# Side-chain swaps in a nanobody directed at a peptidase S11 family protein

The target is the Peptidase S11 D-Ala-D-Ala carboxypeptidase A C-terminal domain-containing protein from Alphaproteobacteria.

Target sequence: MSSEKARRDEAERLMKWGFDAWEGRELVPAGASLGRIDVGKGSAPAVATETGIAVRMTVPKGYAGGYRAVMRSRSPLAAPVTYGTPVADLVITPDGLPPQTTPLIAATDVAEGSWWARGRTGFYRLTGL

Starting nanobody, numbered sequentially rather than by an antibody scheme: QVQLVESGGGLVQAGGSLRLSCAASGFSFGDAQFHWYRQAPGKEREWVAAIDLLTGTTHYADSVKGRFTISRDNAKNTVYLQMNSLKPEDTAVYYCNVFRFISETEFLIYWGQGTQVTVSS

A model of the two together, with the target as the first chain:
């Protein structure tokens, strides 16, 4: 009887955990464009960022609070910047819960720019070089 | 205070159409990204479509491409989801979500309360 009770108690615990605990939520889809980061001495003044994979967060079931998202990077980035490399962290904090950090990747290449172009105008204005 | 209110859900036969609305208040349209998500009973919430209000760029999940269209009306502070060729598999609570960009490095995420869509065979 004690082993049968122990199995029943464990089954109840697992069901209660799954019922009362946590759910996953996709907060940001894969490939989402979230912003740009300044690039120093590059062929463009900034690089677009995107999520490499969907950003999912585990929150209590029924969570109804907000989320604060902060992008952290070394800005400006040094050229060159290579497509698909991590260039920033996205830190998402649900109200009253621990934050989760997800990398953001460069959505394009940014080559090292011409020294003429950097000395005469802002880097971003040199489109079509 | 930001609020998102979804509307336009209901019961519709397979092959039919619905247009969902997400009315936003508490911020001006501008630098924001709106999303539609849906959640069927017992399933995780899944992304459906997005629109970037600054650029006008739209994106769709593969399961809805060609059938659903996201759009906006800036004068009404409202984002829409036109859903055509509806299938029973589209039955879910549909949620509006917005990324409101505060700065180059910070944004807030808000959710609406949802609107039920039921597609009968």
């Amino acid at each position: 009887m004690s082993s049968e009770k122990a199995r029943r108690d464990e089954a109840e615990r697992l069901m209660k955990w799954g019922f009362d605990a946590w759910e996953g939520r996709e907060l940001v889809p894969a490939g989402a464009s979230l912003g740009r980061i300044d690039v120093g001495k590059g062929s463009a003044p900034a690089v677009a960022t995107e999520t490499g994979i969907a950003v999912r967060m585990t929150v209590p079931k029924g969570y109804a609070g907000g989320y604060r998202a902060v992008m952290r990077s070394r800005s400006p980035l040094a050229a060159p910047v290579t497509y698909g490399t991590p260039v920033a962290d996205l830190v998402i904090t649900p109200d009253g819960l621990p934050p989760q950090t997800t990398p953001l990747i460069a959505a394009t290449d940014v080559a090292e720019g011409s020294w003429w172009a950097r000395g005469r105008t802002g880097f971003y204005r040199l489109t079509g070089l | 205070q930001v609020q998102l209110v979804e509307s336009g859900g209901g019961l519709v036969q397979a092959g039919g159409s619905l247009r969902l609305s997400c009315a936003a208040s508490g911020f001006s349209f501008g630098d924001a990204q709106f999303h539609w998500y849906r959640q069927a009973p017992g399933k995780e919430r899944e992304w459906v479509a997005a629109i970037d209000l600054l650029t006008g760029t739209t994106h769709y999940a593969d399961s809805v491409k060609g059938r659903f269209t996201i759009s906006r009306d800036n004068a009404k502070n409202t984002v829409y989801l036109q859903m055509n060729s509806l299938k029973p598999e589209d039955t879910a609570v549909y949620y509006c979500n917005v990324f409101r960009f505060i700065s180059e490095t910070e944004f807030l995420i808000y959710w609406g309360q949802g609107t039920q869509v039921t597609v009968s065979s």

All structures here are modeled, and every effect on binding is a prediction drawn from them, not a measurement.

## 1. Positions 105 and 109

Swapping T to L at position 105 and I to L at position 109, both in CDR3, is computed to be neutral. Both residues keep their backbone hydrogen bonds, to target M71 and Y67 respectively. L109 also reaches target L27, but binder F99 loses target V28, so gains and losses may cancel. The starting design is retained.

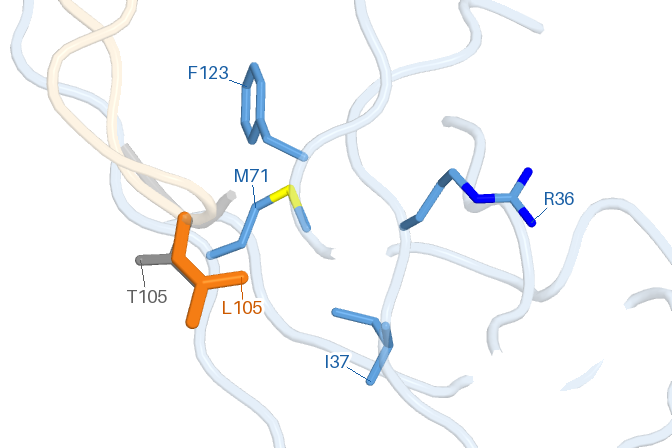
T to L at position 105, with the old side chain in gray, the new one in orange, and target R36, I37, M71 and F123 in blue. The close-ups each come from a single predicted structure, whose polar contacts are dashed; the description keeps to bonds found in a majority of the models.

## 2. Positions 105 and 108

The combination of T to I at position 105 and L to F at position 108 outperforms the start in silico. The two positions keep their target partners, M71 and R68, while the pose shifts: binder F99 meets target L27, and binder E104 hydrogen-bonds to the backbone of target R36. An aromatic ring may suit arginine's flat, charged end, though neither swap is isolated. Both are carried forward.

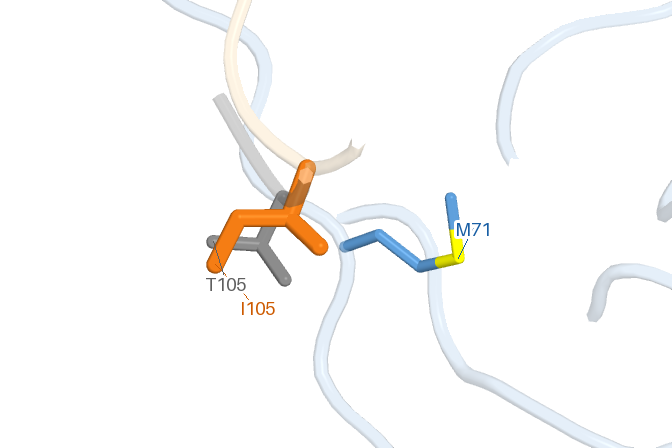
T to I at position 105, beside target M71.

## 3. Positions 33 and 107

With Q to L at position 33 in CDR1 and F to W at position 107 in CDR3, the nanobody is expected to be a weaker binder than the best design so far. Leucine's side chain cannot replace the hydrogen bond from Q33 to the backbone of target S33. W107 adds target M71 to its contacts with L34, A69 and L90, but the pose moves and framework Y37 loses target E26. Neither swap is kept.

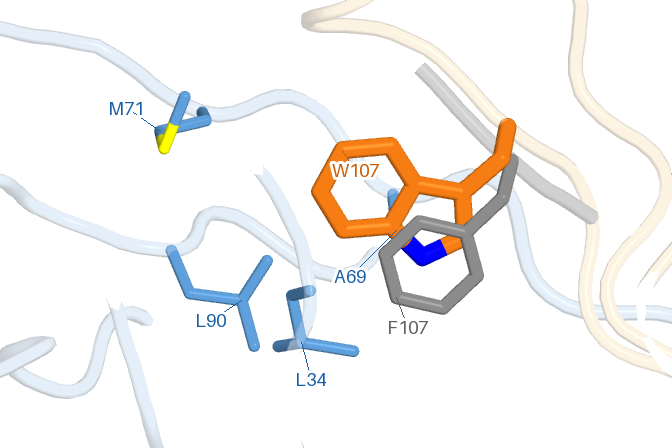
F to W at position 107, among target L34, A69, M71 and L90.

## 4. Positions 101 and 110

Two CDR3 swaps, F to E at position 101 and Y to E at position 110, are computed to be strongly unfavorable. The original rings only graze target L34 and G66, yet the variant cannot be placed reliably on the target. Charge near a nonpolar surface may be costly, but such light contacts do not establish a cause. Both rings stay.

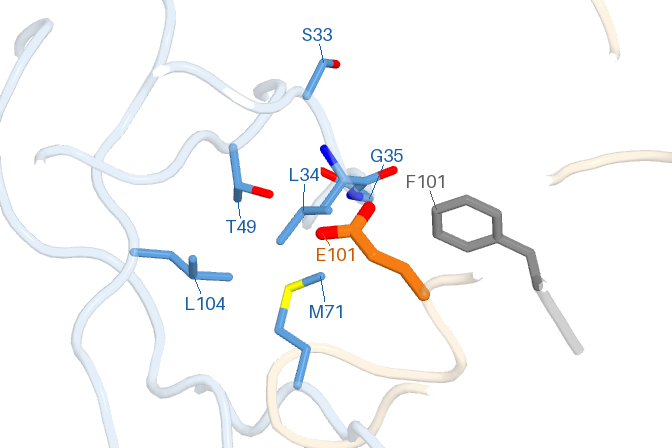
F to E at position 101, overlaid on the earlier pose near target S33, L34, G35 and M71.

## 5. Positions 105 and 106

Changing I to T at position 105 and E to L at position 106 is expected to enhance affinity. T105 keeps the backbone hydrogen bond to target M71 without isoleucine's packing. L106 trades a salt bridge with target R68 for packing against it, and binder E104 now rests against target R36. Covering arginine's long side chain may be worth more than an ion pair that competes with water. Both swaps enter the best design so far.

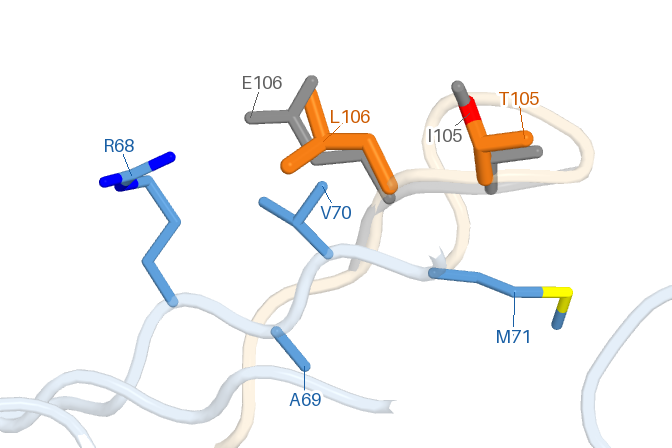
I to T at position 105 and E to L at position 106, along target R68, A69, V70 and M71.

## 6. Positions 99 and 105

A variant with F to V at position 99 and T to F at position 105, both in CDR3, underperforms by a wide margin in silico. Where F99 lies against target V28 and L34, V99 meets target L126 in a shifted pose, and hydrogen bonds from binder Q33 and Y37 disappear. F105 adds packing with target M71. Valine may be too short for its site, though either swap could be responsible, and both are dropped.

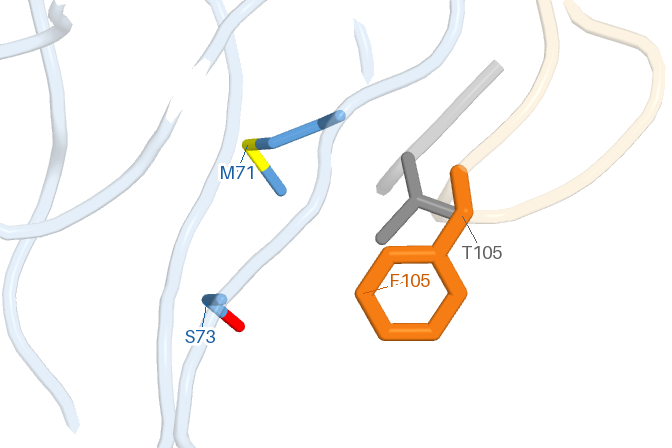
T to F at position 105, near target M71 and S73.

## 7. Positions 108 and 109

Swapping F to Y at position 108 and I to L at position 109 is expected to reduce affinity. Y108 still lies against target R68. L109 keeps its backbone bond to target Y67 but moves its packing from that residue to L27. The pose shifts, and the loss of hydrogen bonds from binder Q33 and Y37 may contribute. The step 5 design stands.

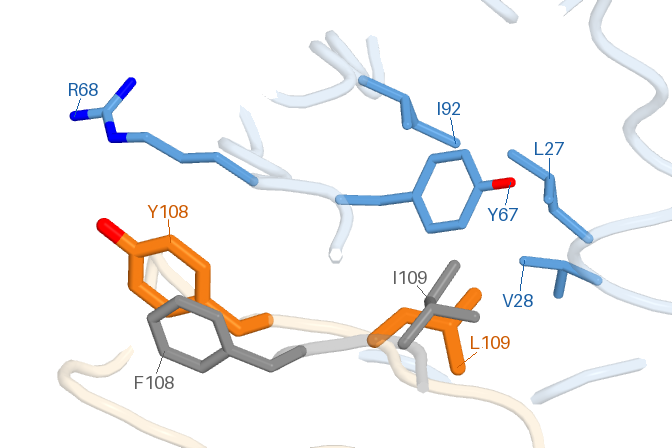
F to Y at position 108 and I to L at position 109, with target L27, V28, Y67 and R68.

## 8. Positions 97 and 106

The CDR3 pair N to D at position 97 and L to D at position 106 is computed to be highly unfavorable. D106 forms a salt bridge with target R68 in place of leucine's packing. N97 only brushes target L27, whereas D97 also approaches target E26, where like charges could repel. Binder Y37 loses its hydrogen bond to that glutamate. Both swaps are discarded.

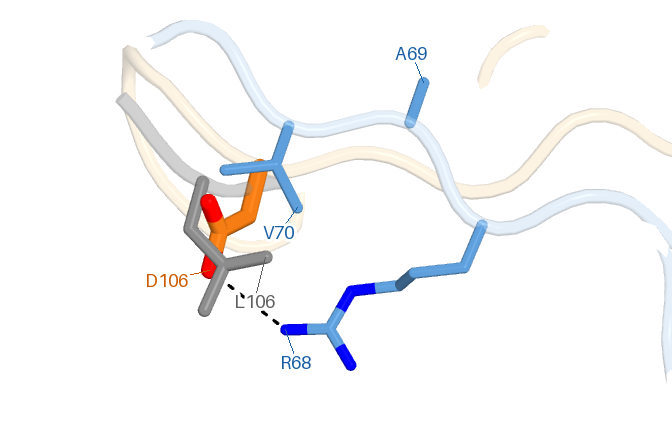
L to D at position 106, next to target R68, A69 and V70.

## 9. Position 109

The single swap I to S at position 109 is expected to give a much weaker binder. I109 both packs against target Y67 and hydrogen-bonds to its backbone, while the serine variant has no dependable modeled pose. Since serine has the same backbone groups, the loss of hydrophobic bulk is the likelier cause. I109 stays.

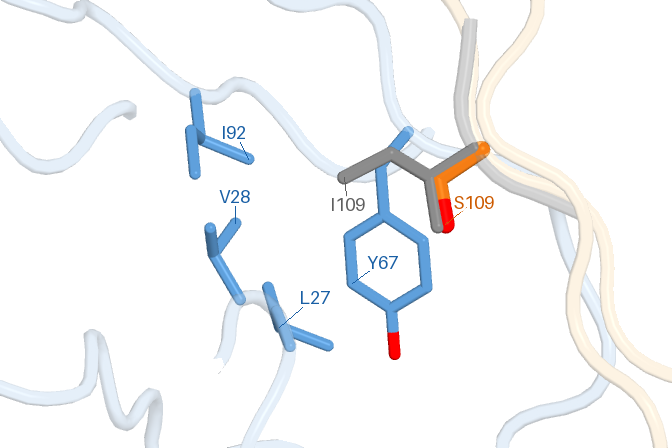
I to S at position 109, overlaid on the earlier pose with target L27, V28, Y67 and I92.

## 10. Positions 35 and 105

Together, H to W at position 35 in CDR1 and T to G at position 105 underperform severely in silico. W35 keeps histidine's contact with target P29 and adds target L126 and L129, but binder Y37 loses its hydrogen bond to target E26. G105 retains the backbone bond to target M71. Tryptophan may crowd its neighbors, or glycine may loosen CDR3; neither is adopted.

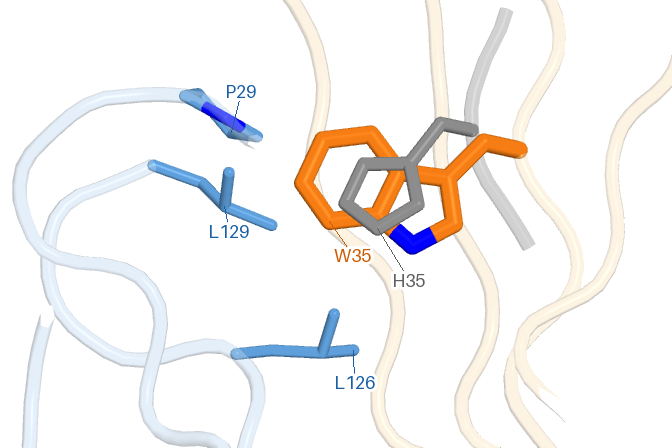
H to W at position 35, with target P29, L126 and L129.

## 11. Positions 101 and 105

Changing F to L at position 101 and T to W at position 105 is expected to reduce affinity sharply. Beforehand, F101 contacts target L34 and T105 pairs with the backbone of target M71. Afterward, the complex is too uncertain to distinguish the loss of one ring from the addition of another. The step 5 design remains the best so far.

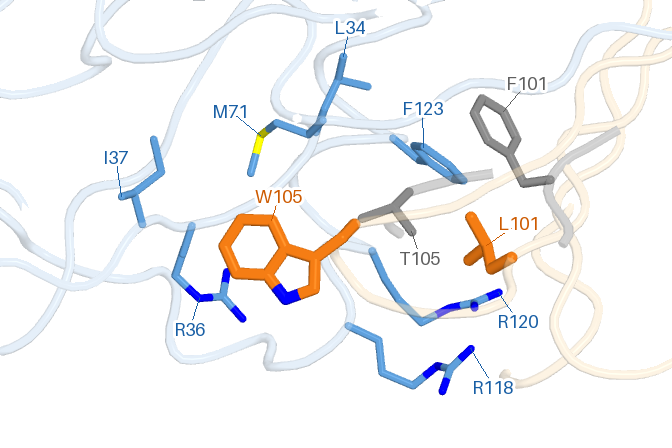
F to L at position 101 and T to W at position 105, near target L34, R36, I37 and M71.

## 12. Positions 106 and 108

Pairing L to E at position 106 with F to Y at position 108 is computed to be unfavorable. E106 recovers the salt bridge with target R68 and touches V70, while Y108 stays against R68. Farther away, binder Q33 and Y37 lose hydrogen bonds and binder H35 leaves target P29. The same losses accompany Y108 in step 7, which suggests a role for its hydroxyl without proving one. Neither swap is retained.

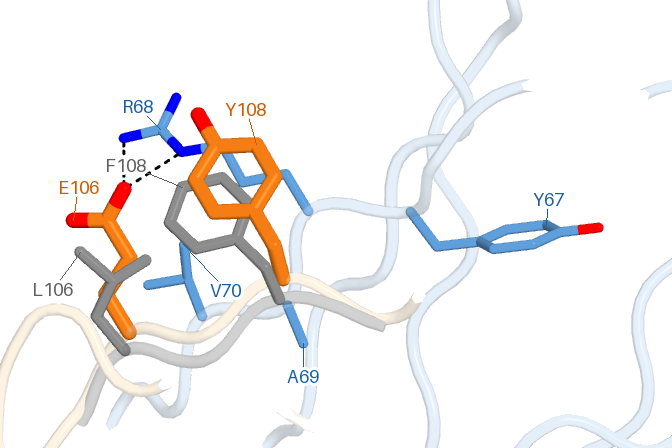
L to E at position 106 and F to Y at position 108, along target Y67, R68, A69 and V70.

## 13. Position 99

On its own, F to L at position 99 outperforms the best design so far in silico. L99 keeps target V28 and gives up L34. Binder N97 gains a hydrogen bond to the backbone of target L27, and binder I109 now packs against that leucine. L99 may let its neighbors settle closer while retaining the reach that valine lacks in step 6. The swap is carried forward.

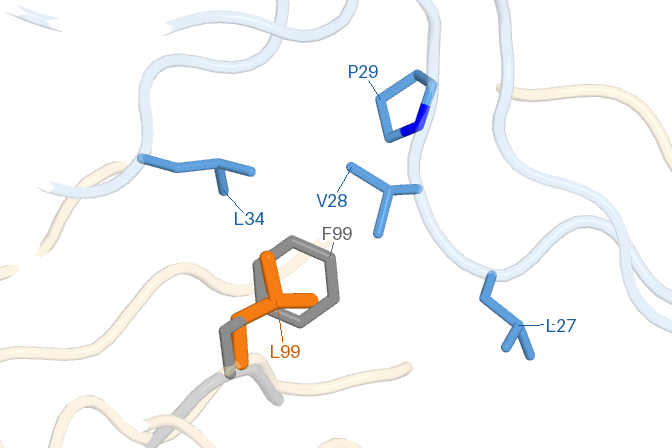
F to L at position 99, among target L27, V28, P29 and L34.

## 14. Positions 35 and 108

With H to W at position 35 and F to Y at position 108, the design is expected to be a far weaker binder. Y108 maintains contact with target R68. W35 extends from target P29 to V28, while binder L99 loses V28 and binder Q33 and N97 lose their hydrogen bonds. As in step 10, the larger ring may disturb its neighbors, although it is not tested alone. Both swaps are rejected.

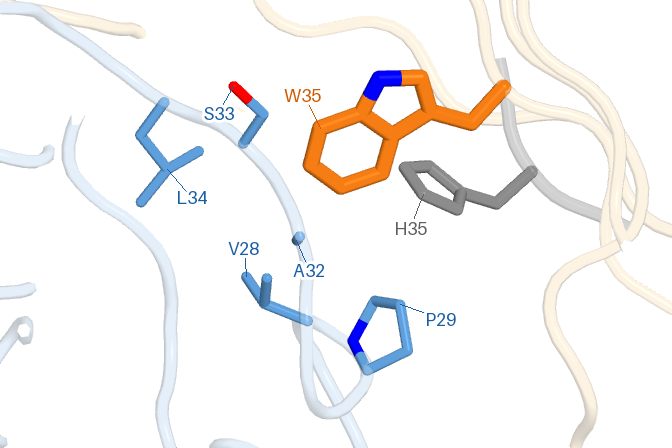
H to W at position 35, near target V28, P29, S33 and L34.

## 15. Position 107

Made alone, F to W at position 107 is computed to be strongly unfavorable. W107 preserves the packing with target L34, A69 and L90 and the backbone bond to A69, and it adds target M71. These contacts do not explain the result, though the bulkier ring may fit with strain. F107 is retained.

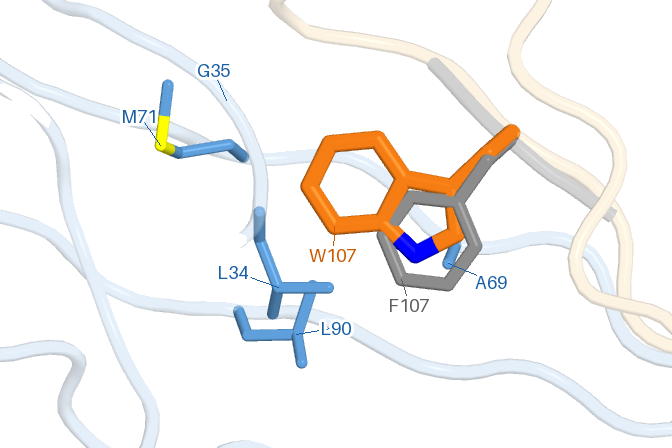
F to W at position 107, with target L34, G35, A69, M71 and L90.

## 16. Positions 108 and 109

The variant with F to Y at position 108 and I to H at position 109 greatly underperforms in silico. F108 covers target R68 and I109 sits against target L27 and Y67, but no reliable pose emerges for their replacements. Histidine's polarity may be unwelcome here, as serine's appears to be, though Y108 could contribute. The step 13 design stands.

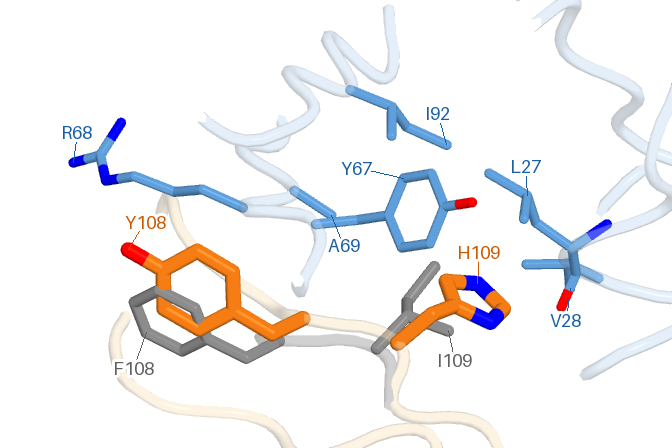
F to Y at position 108 and I to H at position 109, overlaid on the earlier pose with target L27, V28, Y67 and R68.

## 17. Position 108

Swapping F to Q at position 108 is expected to reduce affinity greatly. Q108 loses the packing against target R68 and only skims Y67, and binder E104 loses its contacts with target R36. A flexible amide appears to be a poor substitute for a broad nonpolar face, so F108 stays.

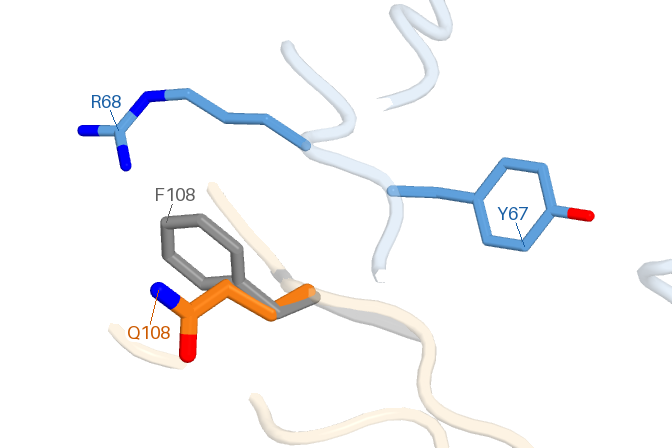
F to Q at position 108, beside target Y67 and R68.

## Final design and predicted preferences

The best design overall comes from step 13 and far outperforms the start in silico. Its net swaps are F to L at position 99, E to L at position 106 and L to F at position 108.

Final sequence: QVQLVESGGGLVQAGGSLRLSCAASGFSFGDAQFHWYRQAPGKEREWVAAIDLLTGTTHYADSVKGRFTISRDNAKNTVYLQMNSLKPEDTAVYYCNVLRFISETLFFIYWGQGTQVTVSS

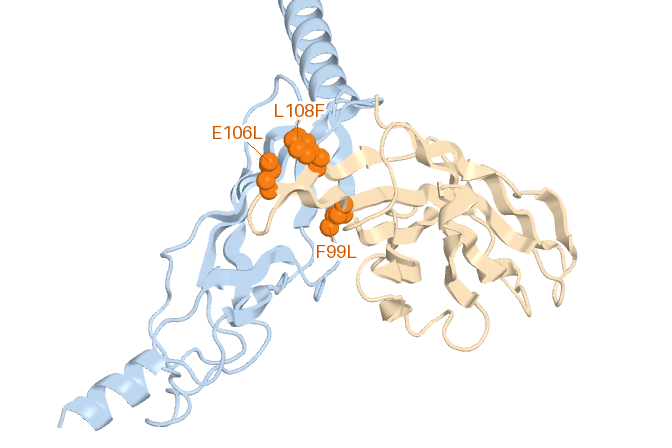
The final complex, with the target in pale blue, the binder in pale orange and the side chains that differ from the start as orange spheres.

The predictions favor a CDR3 that pairs with a target strand, with backbone hydrogen bonds from binder positions 105, 107 and 109 to target M71, A69 and Y67. Around that pairing they favor nonpolar side chains of particular sizes. Single swaps support binder L99 against target V28, F107 against target L34, A69 and L90, F108 against target R68, and I109 against target L27 and Y67. Paired swaps suggest leucine over an acid at position 106, despite the nearby arginine, and indicate that threonine suffices at 105.

The favored models also preserve hydrogen bonds from binder Q33, Y37 and N97 to target S33, E26 and L27, along with packing of binder H35 and W47 against target P29. The clearest things to avoid are tryptophan at 107, glutamine at 108 and serine at 109. Tryptophan at 35, tyrosine at 108 and replacement of F101 also look unfavorable, though each appears only alongside another swap.